# Mutating a minibinder against *Pseudomonas syringae* aldehyde dehydrogenase

The target is aldehyde dehydrogenase from the *Pseudomonas syringae* group.

Target sequence: MEPRHGIGTFVVDASQPGHSSQDQSSIGTPGDAVSIIELRLSLEPESAALAAQRRTPEQLDAIRQALDELHRCTRQGKDTLQADFEFHRHISLCTANSFFTDVMSQLGSSILPRARSGFGNIALAHAIDDPDIQRREQESIYEAIAHQDRDAARAAMRLHLINSLLRVRAKH

Starting binder sequence: SAKERMKKFLKKLRKLLEQLLKNAGDDEERKKYVRQGLKALEKFEKRFMKNPDGFLAFVFGDDEDFFAAQ

Predicted complex (target, then binder):
Amino acid sequence: MEPRHGIGTFVVDASQPGHSSQDQSSIGTPGDAVSIIELRLSLEPESAALAAQRRTPEQLDAIRQALDELHRCTRQGKDTLQADFEFHRHISLCTANSFFTDVMSQLGSSILPRARSGFGNIALAHAIDDPDIQRREQESIYEAIAHQDRDAARAAMRLHLINSLLRVRAKH
Amino acid sequence: SAKERMKKFLKKLRKLLEQLLKNAGDDEERKKYVRQGLKALEKFEKRFMKNPDGFLAFVFGDDEDFFAAQ
């Protein structure tokens, strides 16, 4: 046995020899990061719109705290992946819709930490190489939710995720 | 089992995306991004069906890592 949690062998470990898919390379590739962002882009603008409509003042405070923690991690040069998903997860809690919250929780607790240990973290780190722009995008989402403007929240979240997708695609 | 949990997650995600597509009505921009997400989901579904153990190992690691992550 190899205690390979290592990145290179993780991508191909337990796989059949020669199963590097040419359509998506292999699991843990830039293609996987793109697909994850595309999934988020299909869900989270609607989650933000519902959050703007439904959030309580207490839930808004929770989003603020999660966002402040994300900015703190960014300033300290720490890994921001979990803090980023906590920000998005708290938005999903405001939807009062268990499908949104369950999906976001599963992405943050199970799928993305594993993808991060393989390749996803490298792709996400490259996508966040201008922290001032990303910070402004995140604050715009928060402000739209704070103002209870569902159309603004949808647009702000969509723009943030489109920019993330473009950065990942540009880095390959 | 991990296979059953992943199958249930993918099915739940598909149901949510299909509902979002219906909810978009005539809003073609919202539909565009939901359809893009359905296409991304299809890629993961195909990879899971083709090699479920390999896909699960990538996503969850060994059983101890999976339990620790919860």

All structures and outcomes described here are computed predictions, and none comes from an experiment.

## Variant 1: Tyr33→His

Tyr33, on the binder's second helix, rests against the target's Leu41, Arg158 and Ile162. Our model suggests that Tyr33→His severely hinders recognition of the target.

The variant cannot be placed on the target reliably, so its contacts are unknown. The smaller, more polar histidine is probably a poor cover for this largely aliphatic patch. The starting design remains the template, the best design so far and the basis for the next mutation.

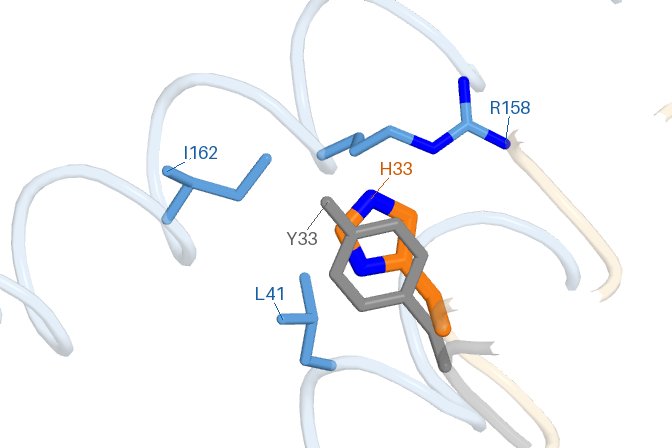
Tyr33→His, with the old side chain in gray, the new one in orange, and the target's Leu41, Arg158 and Ile162 in blue. Throughout, dashed lines are the polar contacts of just the one model drawn; the text follows the consensus of the predictions, so the two can differ.

## Variant 2: Val59→Phe

Val59, on the binder's third helix, only grazes the target's Phe10, Ser110, Ile111 and Arg114. With Val59→Phe, the binder is predicted to outperform the template.

The binder shifts its position, and the new ring packs against target Ile111. Phenylalanine plausibly reaches a surface that valine is too short to engage. This variant becomes the template.

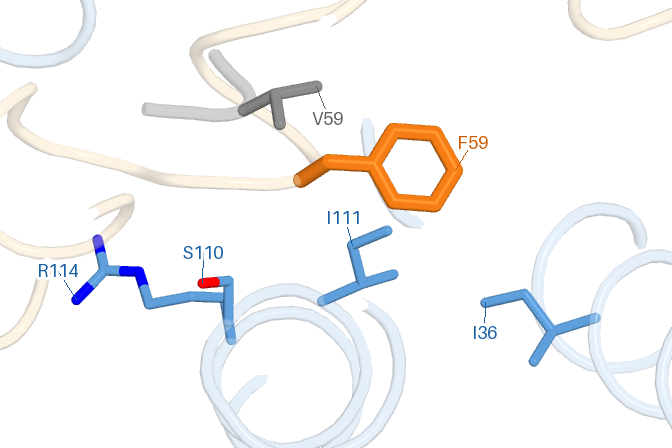
Val59→Phe, with target Ile36, Ser110, Ile111 and Arg114.

## Variant 3: Phe44→Ala

The binder's Phe44 extends from the second helix onto target Ser35, Ile36 and Leu39. Phe44→Ala is a large predicted loss for binding.

Alanine holds no lasting contact, and the binder moves. Packing is lost on all three of its helices: Leu13, Gln36 and Phe60 part from target Val103, Glu38 and Ser110, respectively. The ring appears to be an anchor that seats the rest of the interface, and it is retained.

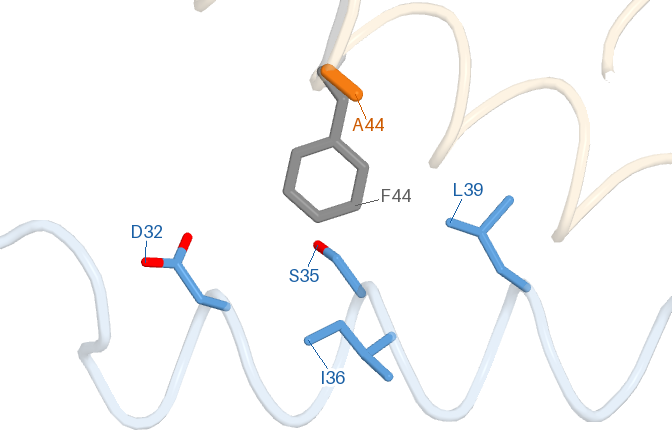
Phe44→Ala, with target Asp32, Ser35, Ile36 and Leu39.

## Variant 4: Ala2→Pro

Ala2 lies at the start of the binder's first helix and has no stable contact with the target. Carrying Ala2→Pro, the binder is expected to bind much like the template.

Proline makes no lasting contact either, although binder Leu13 loses its packing on target Val103. A helix's first turn generally tolerates proline, which may explain the indifference. The mutation is not kept.

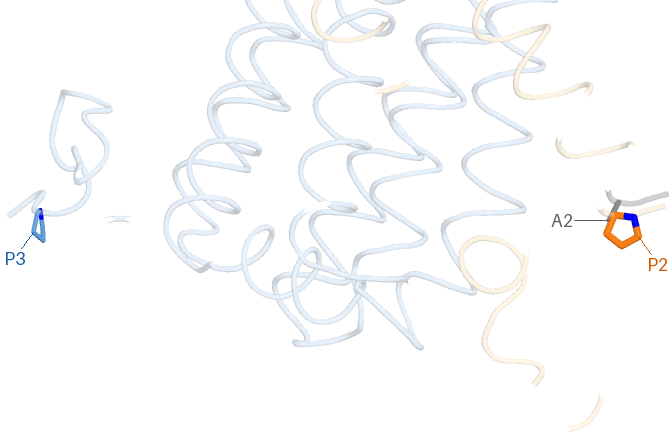
Ala2→Pro, with target Pro3.

## Variant 5: Tyr33→His

Binder Tyr33, which covers target Leu41, Arg158 and Ile162, is now replaced in the template that carries Phe59. Introducing Tyr33→His decreases the predicted affinity.

Histidine keeps the contacts with Leu41 and Arg158 but loses Ile162. As the binder shifts, its Phe66 meets target Ser109 and its Gln36 leaves target Glu38. The penalty is milder than in the starting design, but both results suggest that this patch needs the larger ring. Tyrosine stays.

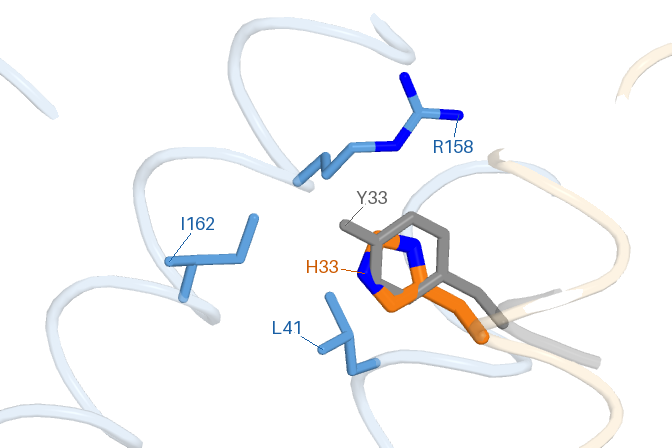
Tyr33→His, with target Leu41, Arg158 and Ile162.

## Variant 6: Gln70→Asp

Gln70, the binder's last residue, sits in a loop with no persistent target contact. With Gln70→Asp, the modelled binder performs about as well as the template.

Aspartate also finds no partner, so the added negative charge presumably has little to act on. The template is unchanged.

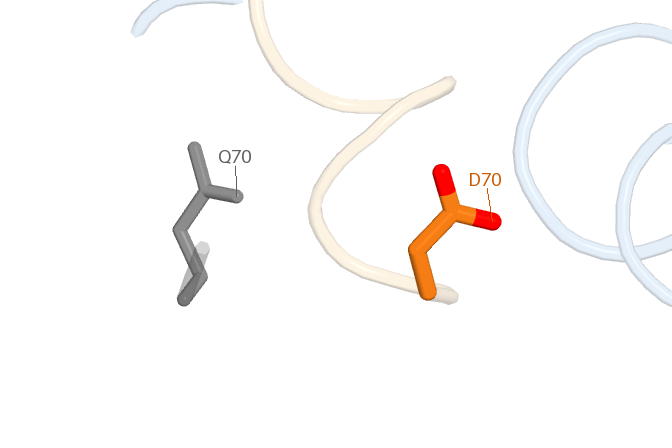
Gln70→Asp, with the old binder superimposed on the new pose and no target residue near enough to draw.

## Variant 7: Arg47→Met

Arg47, on the binder's second helix, forms a salt bridge with target Asp32. Arg47→Met is a computed gain for binding.

Methionine packs against target Ile27 and Asp32, and the binder settles differently. Its Lys43 takes over the salt bridge to Asp32 and forms hydrogen bonds to target Ser35 and the backbone of Gly31. The gain may therefore come from adding nonpolar packing while a neighbor satisfies the target's charge. The template now carries both Met47 and Phe59.

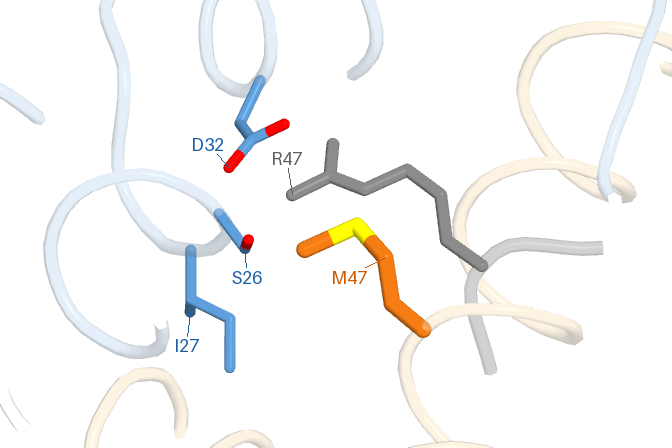
Arg47→Met, with target Ser26, Ile27 and Asp32.

## Variant 8: Phe60→Val

Phe60, on the binder's third helix, lies against target Ser110. Carrying Phe60→Val, the binder is predicted to bind about as well as the template.

Valine merely brushes target Arg114, but the binder's Phe9, Phe58 and Phe66 gain contacts with target Ile111, Gly118 and Ser110, respectively. These other rings may make up for the missing one. The mutation is not carried forward.

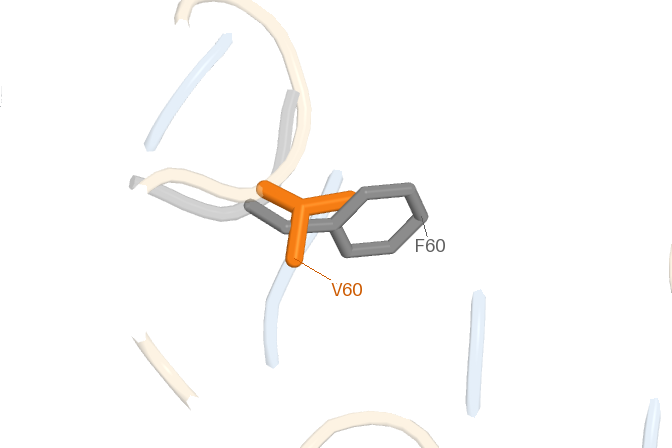
Phe60→Val, with the old binder superimposed on the new pose and no target residue near enough to draw.

## Variant 9: Leu16→Phe

From the first helix, binder Leu16 meets a hydrophobic cluster formed by target Leu43, Phe99, Phe100 and Val103. Introducing Leu16→Phe leaves the computed affinity essentially unchanged.

The ring touches all of these but Val103. Nearby, binder Lys12 loses its salt bridge to target Asp102, and binder Leu20 comes away from target Leu43 and Phe100. The extra bulk seems to be accommodated at its neighbors' expense. Leucine stays.

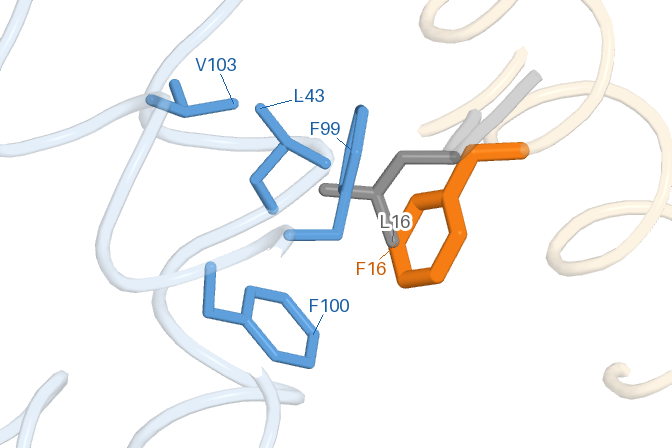
Leu16→Phe, with target Leu43, Phe99, Phe100 and Val103.

## Variant 10: Phe59→His

In the current template, the binder's Phe59 rests on target Ser110 and Phe119. Our model suggests that Phe59→His greatly hinders recognition of the target.

No dependable binding arrangement emerges, so no new contacts can be assigned. Since phenylalanine also does better than valine here, the position seems to favor a side chain that is both large and nonpolar. Phe59 is kept.

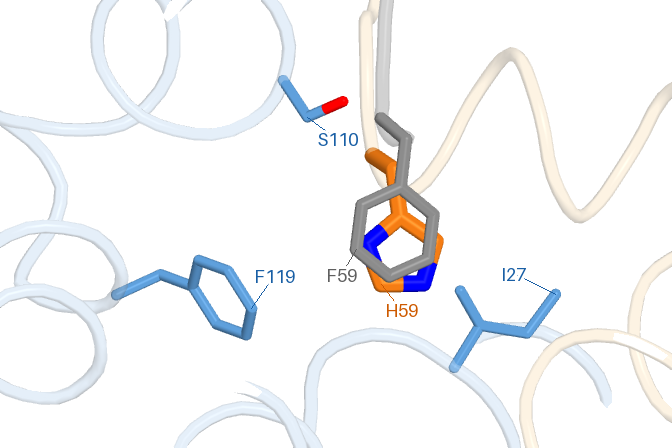
Phe59→His, with the variant superimposed on the template's pose beside target Ile27, Ser110 and Phe119.

## Variant 11: Ala40→Leu

Ala40, on the binder's second helix, sets its methyl group against target Ser35 and Leu39. With Ala40→Leu, the binder is predicted to fall far short of the template.

Leucine touches the same residues, but the binder is displaced. Its Gln36 leaves target Glu38, and its Lys43 loses the bonds to target Gly31 and Asp32. New packing of binder Phe59 and Phe60 on target Ile111 does not compensate. Leucine probably acts as a wedge between closely approaching helices, and alanine is retained.

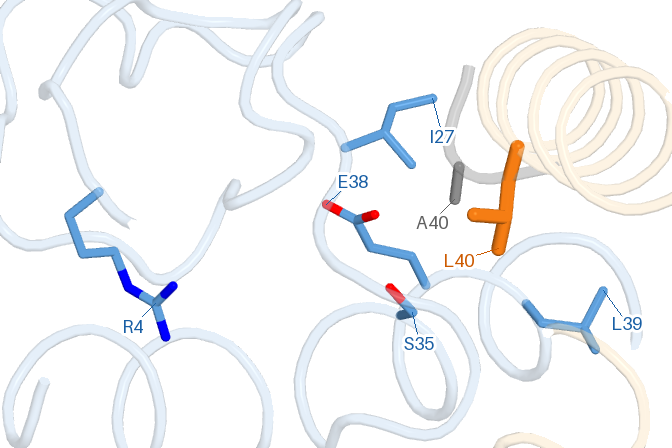
Ala40→Leu, with target Arg4, Ile27, Ser35, Glu38 and Leu39.

## Variant 12: Gly54→Pro

Gly54, on the binder's third helix, makes only glancing contact with target Ile27. Gly54→Pro is a modelled loss for binding.

Proline touches Ile27 just as lightly, while binder Met47 and Phe60 lose their packing on target Asp32 and Ser110, respectively. Its constrained backbone may alter how the third helix lies against the second. The template keeps glycine.

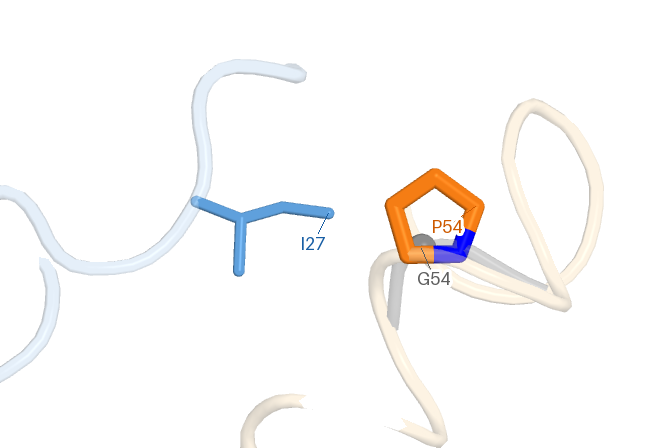
Gly54→Pro, with target Ile27.

## Variant 13: Gln36→Arg

Gln36, on the binder's second helix, leans on target Glu38. Carrying Gln36→Arg, the binder is expected to bind much as the template does.

Arginine preserves the packing and adds a salt bridge to Glu38. The cost of desolvating the charges and ordering a long side chain may cancel the attraction. The mutation is not adopted.

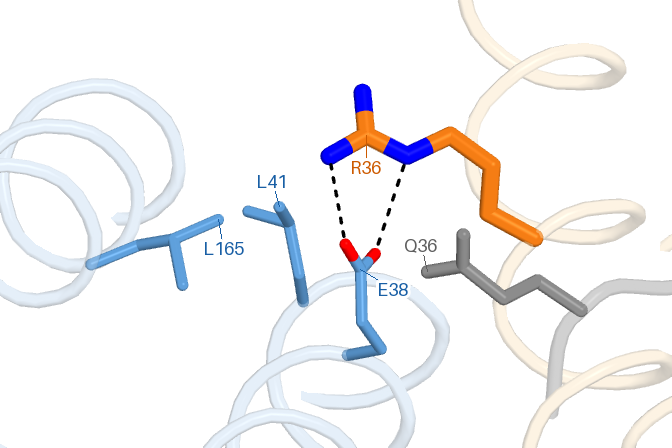
Gln36→Arg, with target Glu38, Leu41 and Leu165.

## Variant 14: Arg35→Lys

The binder's Arg35 belongs to the second helix but does not consistently touch the target. Introducing Arg35→Lys leaves the predicted affinity about the same.

Lysine likewise stays out of the interface and preserves the positive charge, so the target probably meets much the same surface. The template stands.

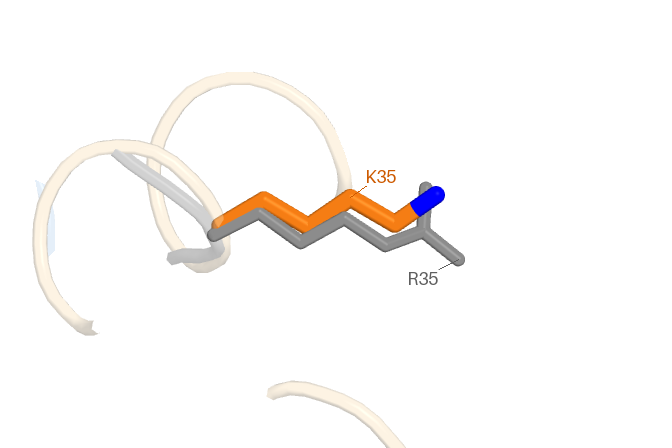
Arg35→Lys, with no target residue near enough to draw.

## Variant 15: Phe55→Tyr

Phe55, on the binder's third helix, just skims target Ile27. Our model suggests that Phe55→Tyr hinders recognition of the target.

Tyrosine makes the same marginal contact, so the interface offers no explanation for the loss. Phenylalanine is retained.

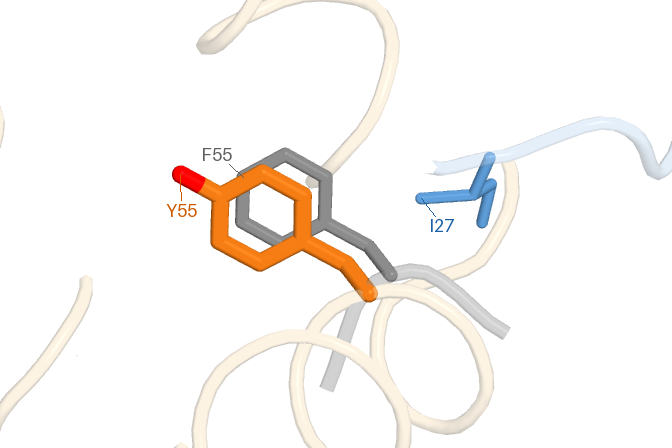
Phe55→Tyr, with target Ile27.

## Variant 16: Lys43→Arg

Lys43, on the binder's second helix, lies against target Asp32 in a salt bridge, and hydrogen-bonds to target Ser35 and the Gly31 backbone. With Lys43→Arg, the binder is computed to perform on a par with the template.

Arginine reproduces all these interactions, and binder Lys50 gains a salt bridge to target Asp23 without evident benefit. Either long, positive side chain seems able to serve this site. Lysine stays.

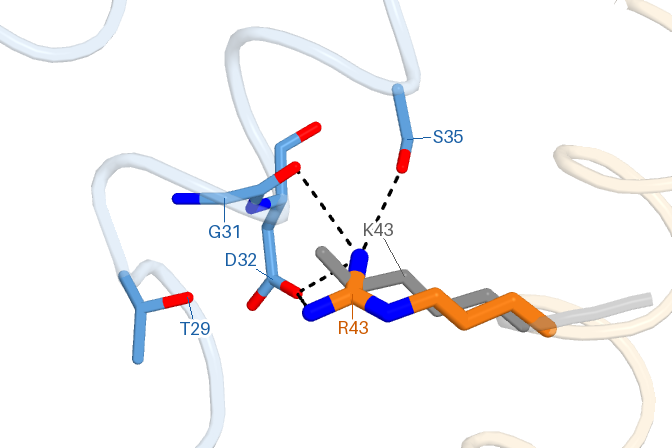
Lys43→Arg, with target Thr29, Gly31, Asp32 and Ser35.

## The resulting design

The best design overall carries Arg47→Met + Val59→Phe and is predicted to bind better than the starting design. Its interface is modelled with confidence.

Final binder sequence: SAKERMKKFLKKLRKLLEQLLKNAGDDEERKKYVRQGLKALEKFEKMFMKNPDGFLAFFFGDDEDFFAAQ

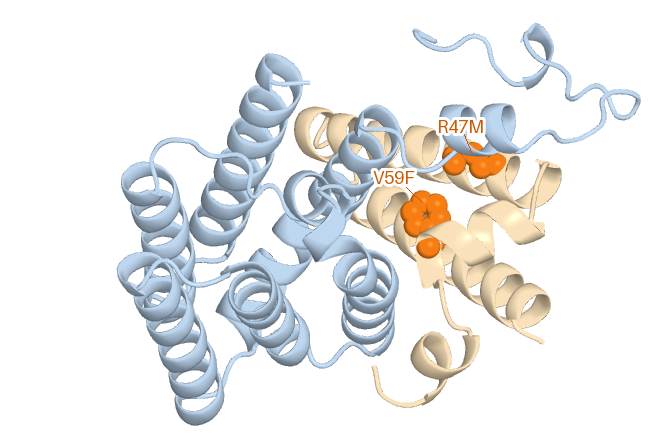
The whole final complex, with the target in pale blue, the binder in pale orange, and the side chains introduced by Arg47→Met + Val59→Phe as orange spheres.

## What this target wants from a binder

On the binder's second helix, the predictions favor two large rings with a small residue between them. Tyr33 covers target Leu41, Arg158 and Ile162, Phe44 sits on the target surface around Ile36 and Leu39, and Ala40 apparently allows a close approach. Target Asp32 is served by lysine or arginine at binder position 43, while at position 47 methionine, which reaches target Ile27, is preferred to arginine.

On the third helix, the predictions favor a large nonpolar ring at position 59, against target Ser110 and Phe119, whereas position 60 tolerates valine. The first helix lays Leu13, Leu16, Leu17 and Leu20 over the hydrophobic patch around target Leu43, and phenylalanine at position 16 brings no advantage. Binder Lys12, Glu29 and Arg30 pair with target Asp102, Arg158 and Glu46, respectively, although no variant mutates them.

The predictions disfavor histidine at binder position 33 or 59, alanine at 44, the bulk of leucine at 40, proline at 54 and tyrosine at 55. An added salt bridge to target Glu38 earns no clear benefit, and neither do the mutations tried outside the interface.